Substitutions in a minibinder against a Sphingomonas SH3 domain-containing protein

The target is the bacterial dipeptidyl-peptidase SH3 domain-containing protein from Sphingomonas.

Target sequence: MPPHKTFALVGRSRALDPTRFAVRGDLADVRLADQVFAPHYAAPLPRTVAAPADLRAGRTSDSQILVSLVPGDAFELLDITGDLAWGVAPASGCVGYVEAAALGDGA

Starting minibinder sequence: QSIYEVYRLFFKKVHVMAALIAPKKGIVADKEFRDKVDEAVDEAMDKVKDDEEFLKNMEKIFKELVKKIEEIASQ

Predicted starting complex, target first:
């Protein structure tokens, strides 16, 4: 019977898929704070997609598209760096990067 | 080693609170915001880094609370 628990595995956070859970090396969604340690946390700001845009797994324009967002879709904004927003598309459960200009004001 | 654990938990709590405060002000906790929180934490810690009595009292309180929680969990 394999040992499944050690103190080194308290959080389980190191195995979380970053396209499904909002965890990066520098930042995590505060809703995950009881599961993961991160240098910083952010709470989601609700936004509505205002223009068509792709949610991507990475910051570059050739990064894998996770889902295509259309006007009216909900987006949970966690970070903005330059022209990119990072956050959660709750309808698909995908986490990634989208052009900040495609997001409207909060609902 | 226990003092480092106290610092780690304290900083985590500060950053969690910063994350919860930012949206109440309508702000994204972006890198500029997070860097300023780091600076504020560093400045606050600089004021007390050489205060051995304060630091020992903080560690003592943390250890006492851990022991109490262990007692509660054993009920």
């Amino acid at each position: 019977m394999p040992p499944h628990k050690t103190f080194a595995l308290v959080g389980r956070s190191r195995a979380l898929d970053p396209t499904r859970f909002a965890v990066r090396g520098d930042l995590a969604d505060v809703r995950l704070a009881d599961q993961v340690f991160a240098p910083h946390y952010a709470a989601p700001l609700p936004r509505t997609v205002a223009a068509p845009a792709d949610l991507r797994a990475g910051r570059t324009s050739d990064s894998q598209i996770l889902v295509s967002l259309v006007p009216g879709d909900a987006f949970e904004l966690l970070d903005i760096t330059g022209d990119l927003a990072w956050g959660v598309a709750p309808a698909s459960g995908c986490v990634g990067y989208v052009e900040a200009a495609a997001l409207g004001d909060g609902a | 080693q226990s003092i480092y654990e106290v610092y780690r938990l304290f900083f985590k709590k500060v950053h969690v609170m910063a994350a919860l405060i930012a949206p109440k002000k309508g702000i994204v906790a972006d890198k500029e915001f997070r860097d300023k929180v780091d600076e504020a934490v560093d400045e606050a810690m600089d004021k007390v880094k050489d205060d051995e009595e304060f630091l020992k009292n903080m560690e003592k309180i943390f250890k006492e609370l851990v022991k109490k929680i262990e007692e509660i969990a054993s009920q």

The structures here are computed rather than measured, so every effect on binding is a prediction.

Consider R34Y in the binder. Relative to the starting design, our parent, predicted affinity is sharply lowered. R34, on helix 2, forms salt bridges with the target's D26 and D79 and packs against its L27 and H40, despite the like charge of target R24 nearby. With tyrosine the binder has no reliable placement, probably because a neutral ring cannot pair with those two carboxylates as arginine does.

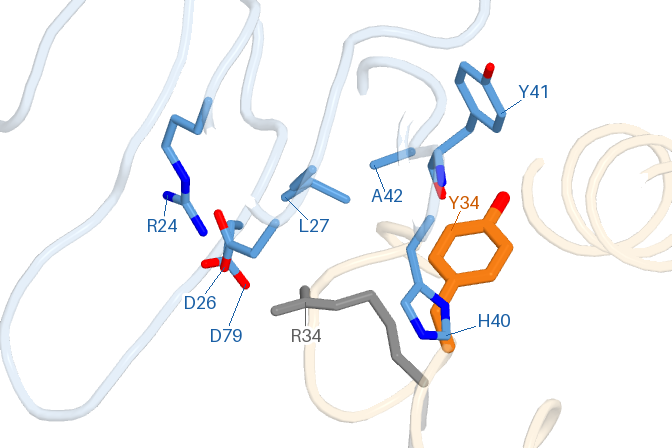
R34Y laid onto the parent's pose, with the old side chain gray, the new one orange and target residues, including D26, H40 and D79, blue. Here and below, any dashes link polar atoms that lie close in one sampled model; some don't hold up in repeat predictions, and the text doesn't count them.

The A19E variant shows much poorer predicted binding. A19, on binder helix 1, tucks its methyl group against the target's V30, Y41 and A42. Glutamate gives no convincing complex, and I suspect it is both too long and too polar for that spot.

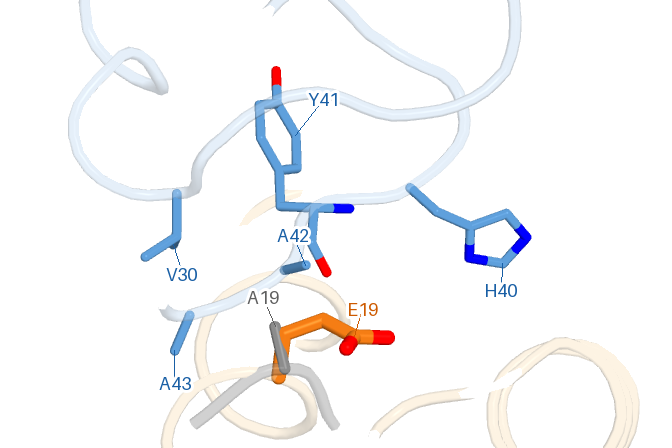
A19E beside target V30, H40, Y41, A42 and A43.

The computed outcome for R34Q, compared with the parent, is a large loss. Glutamine can donate hydrogen bonds but cannot replace the salt bridges to target D26 and D79, and the binder's position becomes uncertain. Polarity without charge appears insufficient.

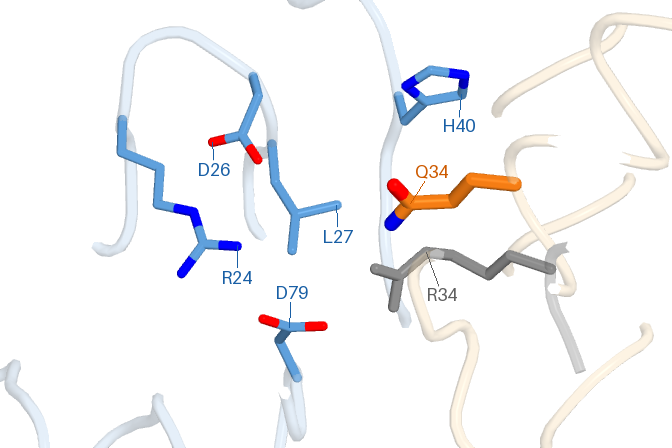
R34Q with target R24, D26, L27, H40 and D79.

R8T is expected to leave the binder about as able to bind as the parent. Arginine and threonine both rest against target F37 from this helix 1 position, so that contact seems to need neither a long side chain nor a positive charge. The parent keeps R8.

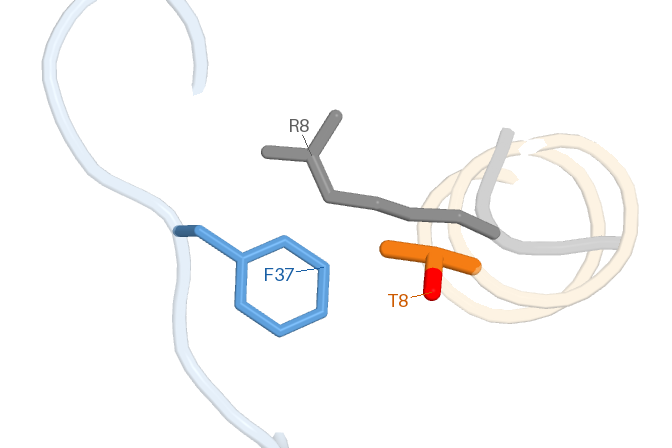
R8T next to target F37.

With K12H applied, modelled binding is reduced. K12, on binder helix 1, hydrogen-bonds to the backbone of target A33 and lies against A33, F37 and Y41. The histidine candidate cannot be placed with confidence; its shorter side chain may fail to reach that backbone.

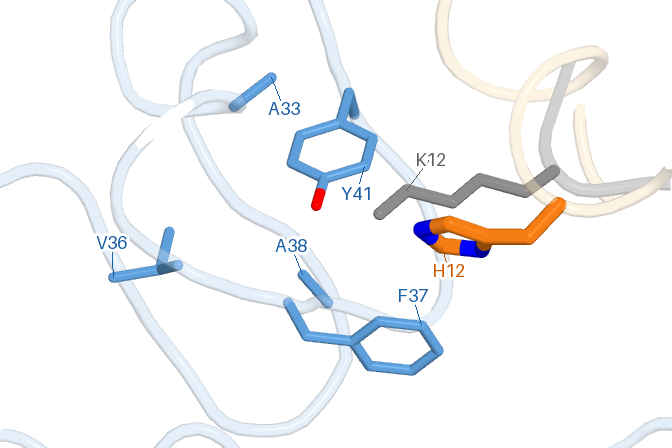
K12H among target residues including A33, F37 and Y41.

Next is V16Y, which is predicted to underperform the parent by a wide margin. The binder's V16 makes a compact hydrophobic contact from helix 1 to target V30 and Y41. No dependable pose emerges with tyrosine, which suggests there is too little room for its ring.

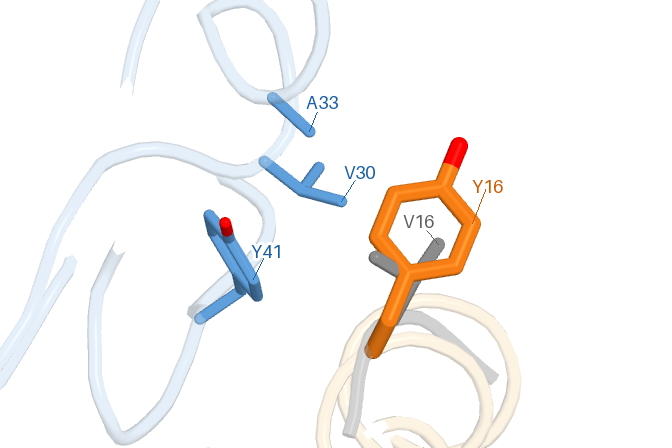
V16Y with target V30, A33 and Y41.

Take D38E, on binder helix 2. Computed affinity falls below the parent's. The aspartate hydrogen-bonds to target H40, whereas glutamate leaves the docking unresolved. The charge is the same, so the likely trouble is the extra methylene, which changes the carboxylate's reach and adds flexibility.

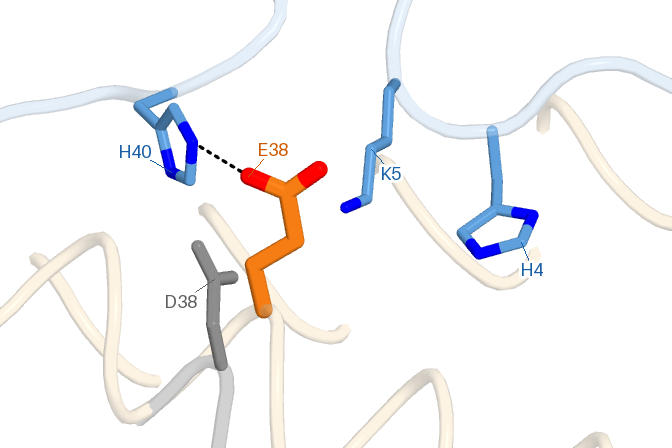
D38E near target H4, K5 and H40.

The L20F candidate shows weaker binding in the model. L20, on binder helix 1, leans on target V30, and with phenylalanine there is no trustworthy pose to inspect. Both side chains are hydrophobic, so shape or bulk may be the difficulty.

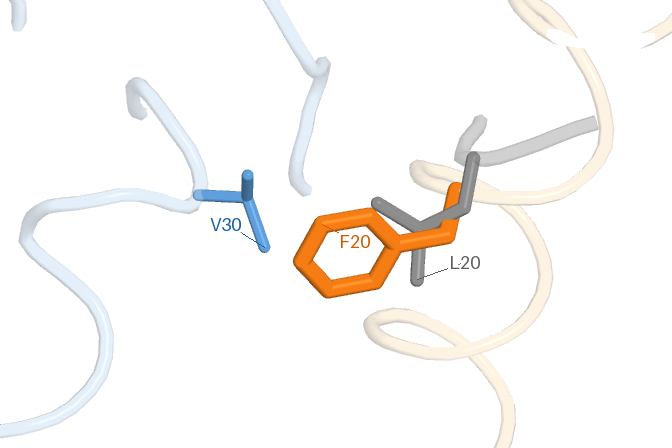
L20F beside target V30.

For A19I, the predicted result against the parent is a heavy loss. Alanine's fit against target V30, Y41 and A42 gives way to an ill-defined complex. Since a hydrophobic replacement fares badly, as the charged one does, I read this position as limited mainly by space.

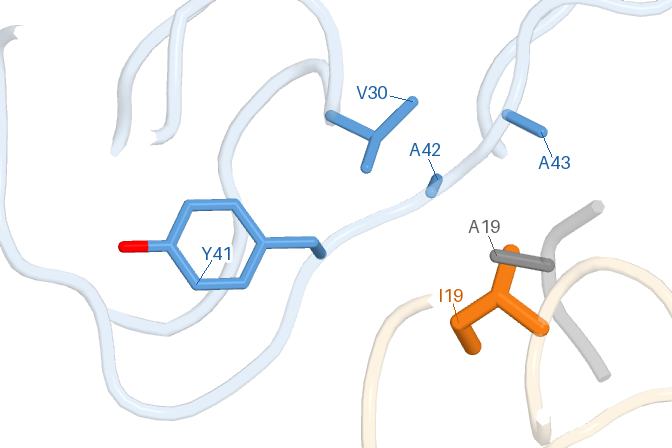
A19I with target V30, Y41, A42 and A43.

V28I is predicted to leave binding about where it was. In the binder's loop, valine touches target L45, L77 and D79; isoleucine keeps both leucines and trades D79 for I80, while binder P23 loses its contact with target L45. The changes seem to balance, and the parent retains valine.

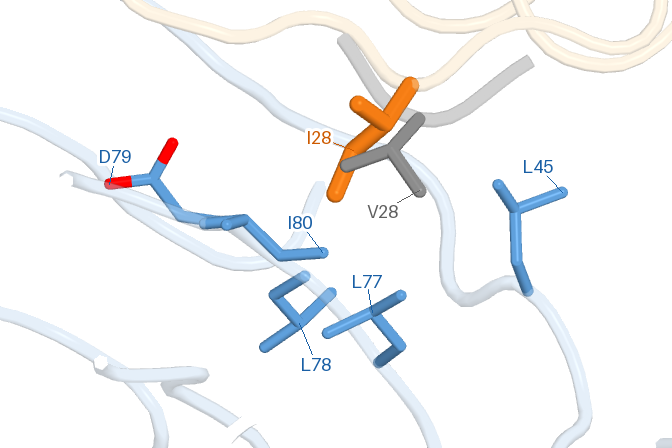
V28I near target L45, L77, L78, D79 and I80.

With H15M in place, binding is expected to be greatly reduced. The binder's H15, on helix 1, packs against the target's H40, and the methionine candidate finds no well-supported pose. A flexible thioether may be a poor stand-in for the flat, polar ring.

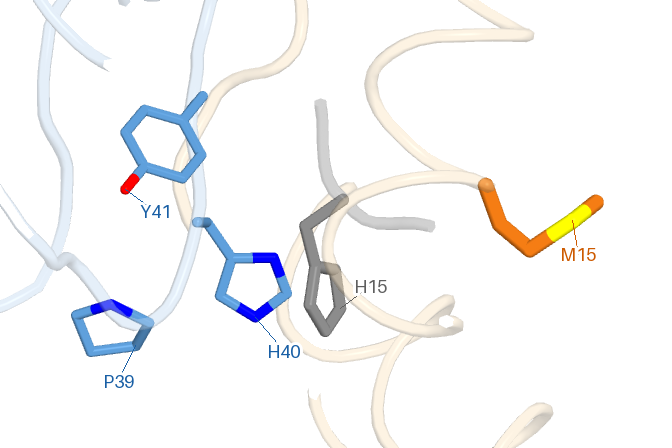
H15M laid onto the parent's pose, with target P39, H40 and Y41.

The R34H candidate falls far short of the parent in predicted binding. Histidine is shorter than arginine and mostly neutral, so it is unlikely to bridge target D26 and D79, and no clear binding mode appears. Together with tyrosine and glutamine, it points to a need for arginine's charge and reach.

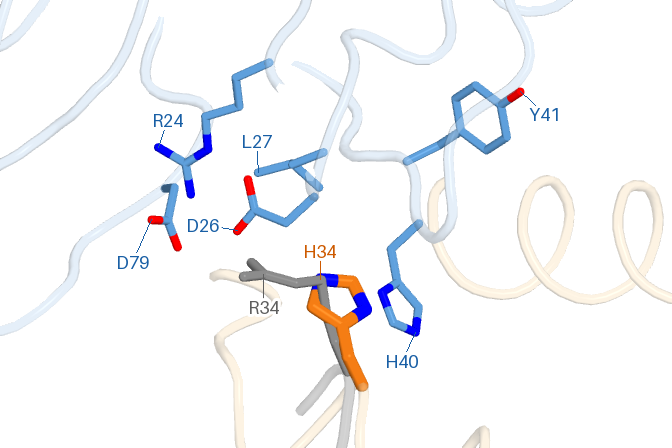
R34H among target residues including R24, D26, H40 and D79.

Now consider D38L. Modelled affinity drops steeply from the parent's. Leucine cannot make the aspartate's hydrogen bond to target H40, and the binder's placement is again uncertain. Glutamate's milder penalty suggests that both the polar group and its exact position matter.

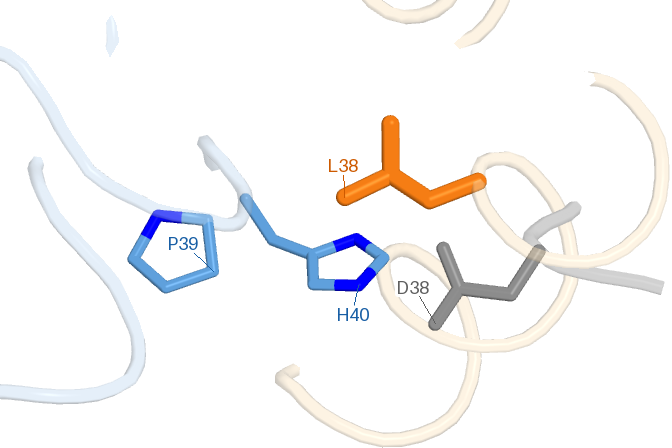
D38L laid onto the parent's pose, beside target P39 and H40.

The P23K variant shows much better predicted binding. At the end of binder helix 1, proline touches target A43 and L45. Lysine keeps A43, gives up L45 and hydrogen-bonds to the backbone of target P44, while binder A29 comes against target A42. The new bond may explain the gain, though removing proline could also let the helix and loop settle. This candidate becomes the parent.

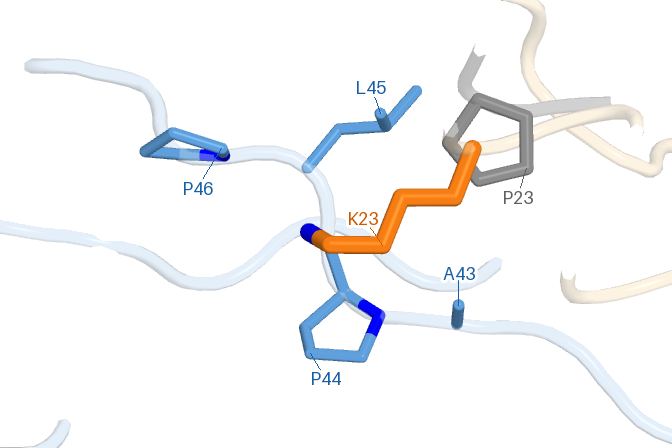
P23K with target A43, P44, L45 and P46.

The modelled outcome for R8K, against this new parent, is a wash. Binder R8 now contacts target L9 as well as F37, and lysine keeps only F37. Losing L9 apparently costs little, but the substitution is not carried forward.

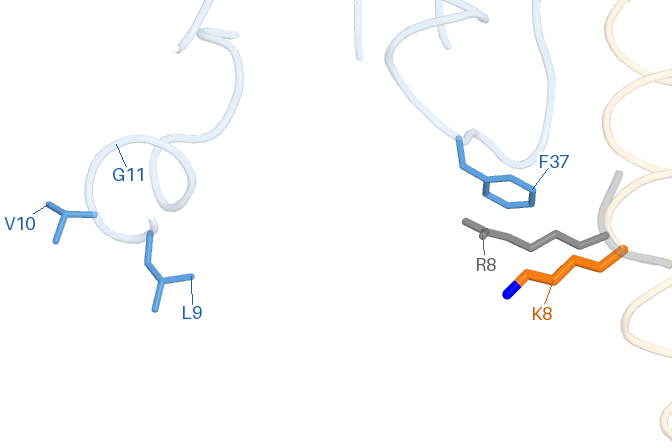
R8K near target L9, V10, G11 and F37.

R8E is expected to leave the binder far less able to bind. Arginine's packing against target L9 and F37 is replaced by no credible pose. Neutral threonine is tolerated, albeit in the earlier parent, so gaining a negative charge seems more harmful than losing a positive one. The contacts do not show why the penalty is so large.

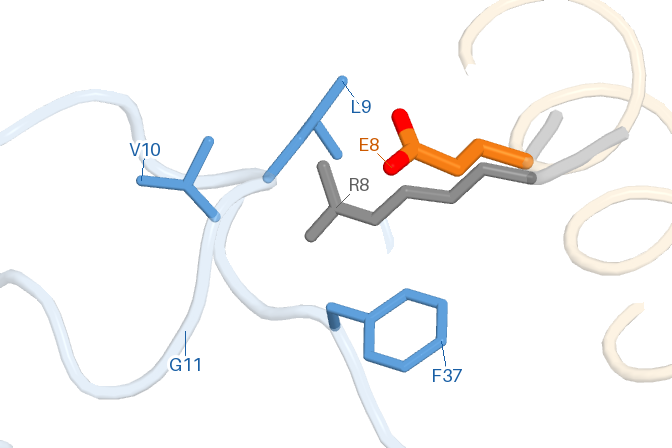
R8E laid onto the parent's pose, with target L9, V10, G11 and F37.

With K12Y applied, predicted binding is greatly enhanced. Like lysine, tyrosine hydrogen-bonds to the backbone of target A33 and packs against A33 and Y41, though it drops F37. Elsewhere, binder Y7 gains a contact with target P3. Tyrosine plausibly offers the reach that histidine lacks, on a more rigid frame than lysine. The parent now carries P23K/K12Y.

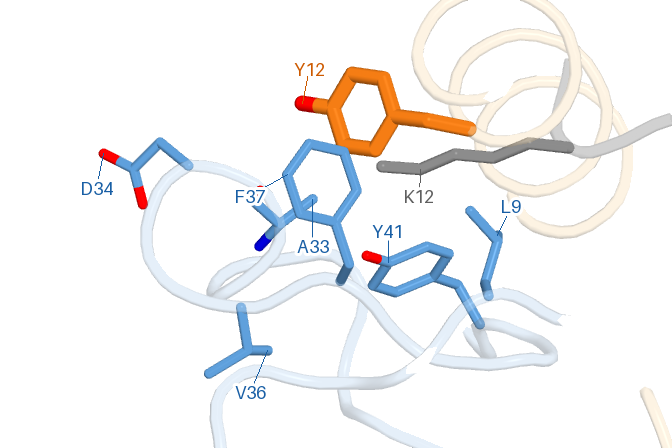
K12Y among target residues including A33, D34, F37 and Y41.

Y7F, on binder helix 1, is computed to underperform that parent badly. Tyrosine rests on target P3, whereas phenylalanine holds no consistent contact. The pose shifts, with binder L20 picking up target V30 and binder Y12 losing its packing on target A33. The hydroxyl seems to matter, although no hydrogen bond to the target is seen to explain it.

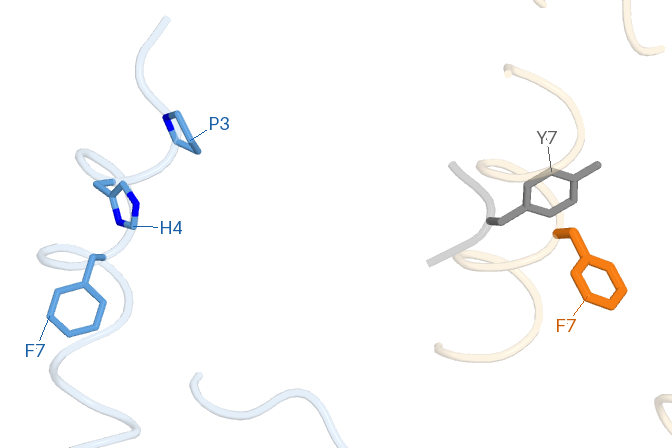
Y7F beside target P3, H4 and F7.

Consider R8Y. Predicted affinity is far lower than the parent's. Arginine lies against target L9 and F37, but tyrosine makes no lasting contact with the target. Perhaps the rigid ring cannot settle against F37 as arginine, lysine and threonine do. The parent is unchanged.

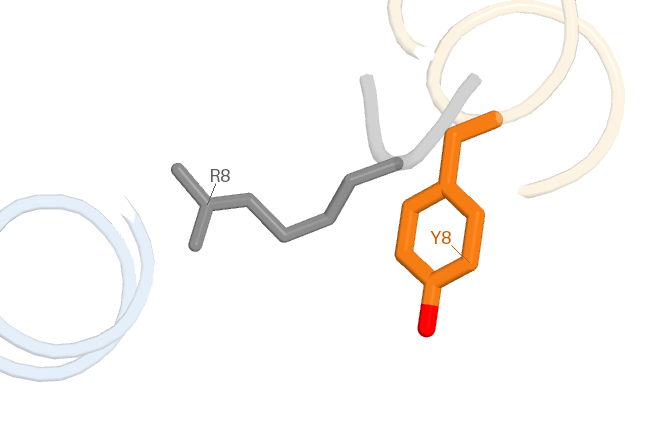
R8Y with the old binder laid onto the new pose and no target residue close enough to be drawn.

The best design is K12Y/P23K, which has a confidently modelled interface and is predicted to bind far better than the start.

Final sequence: QSIYEVYRLFFYKVHVMAALIAKKKGIVADKEFRDKVDEAVDEAMDKVKDDEEFLKNMEKIFKELVKKIEEIASQ

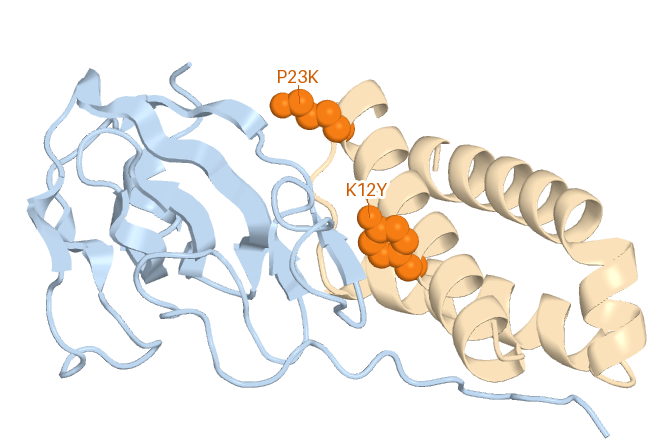
The whole final complex, with the target pale blue, the binder pale orange and the K12Y and P23K side chains as orange spheres.

The predictions favor a binder with precise polar contacts from helix 2. Arginine at 34 pairs with target D26 and D79, and aspartate at 38 hydrogen-bonds to target H40. That histidine looks central, since in the final design it also packs against binder H15 and R34 and makes a backbone hydrogen bond with R34. Every replacement tried at binder positions 15, 34 and 38 lowers predicted binding, even the conservative D38E.

Along helix 1, the models favor compact hydrophobic side chains, V16 and A19, against target V30 and Y41. On either side they favor long hydrogen-bond donors that reach the target's backbone: tyrosine at 12 for A33 and lysine at 23 for P44. The binder's Y7 is best kept against target P3, while its Y4 and F11 meet target F7 but are untested by substitution. There is some latitude at binder position 8, where lysine or threonine each matches its parent, and in the loop at 28, where isoleucine does about as well as valine.

The predictions argue against larger side chains at binder positions 16 and 19, phenylalanine at 7 or 20, histidine at 12, glutamate or tyrosine at 8, and giving up the positive charge at 34.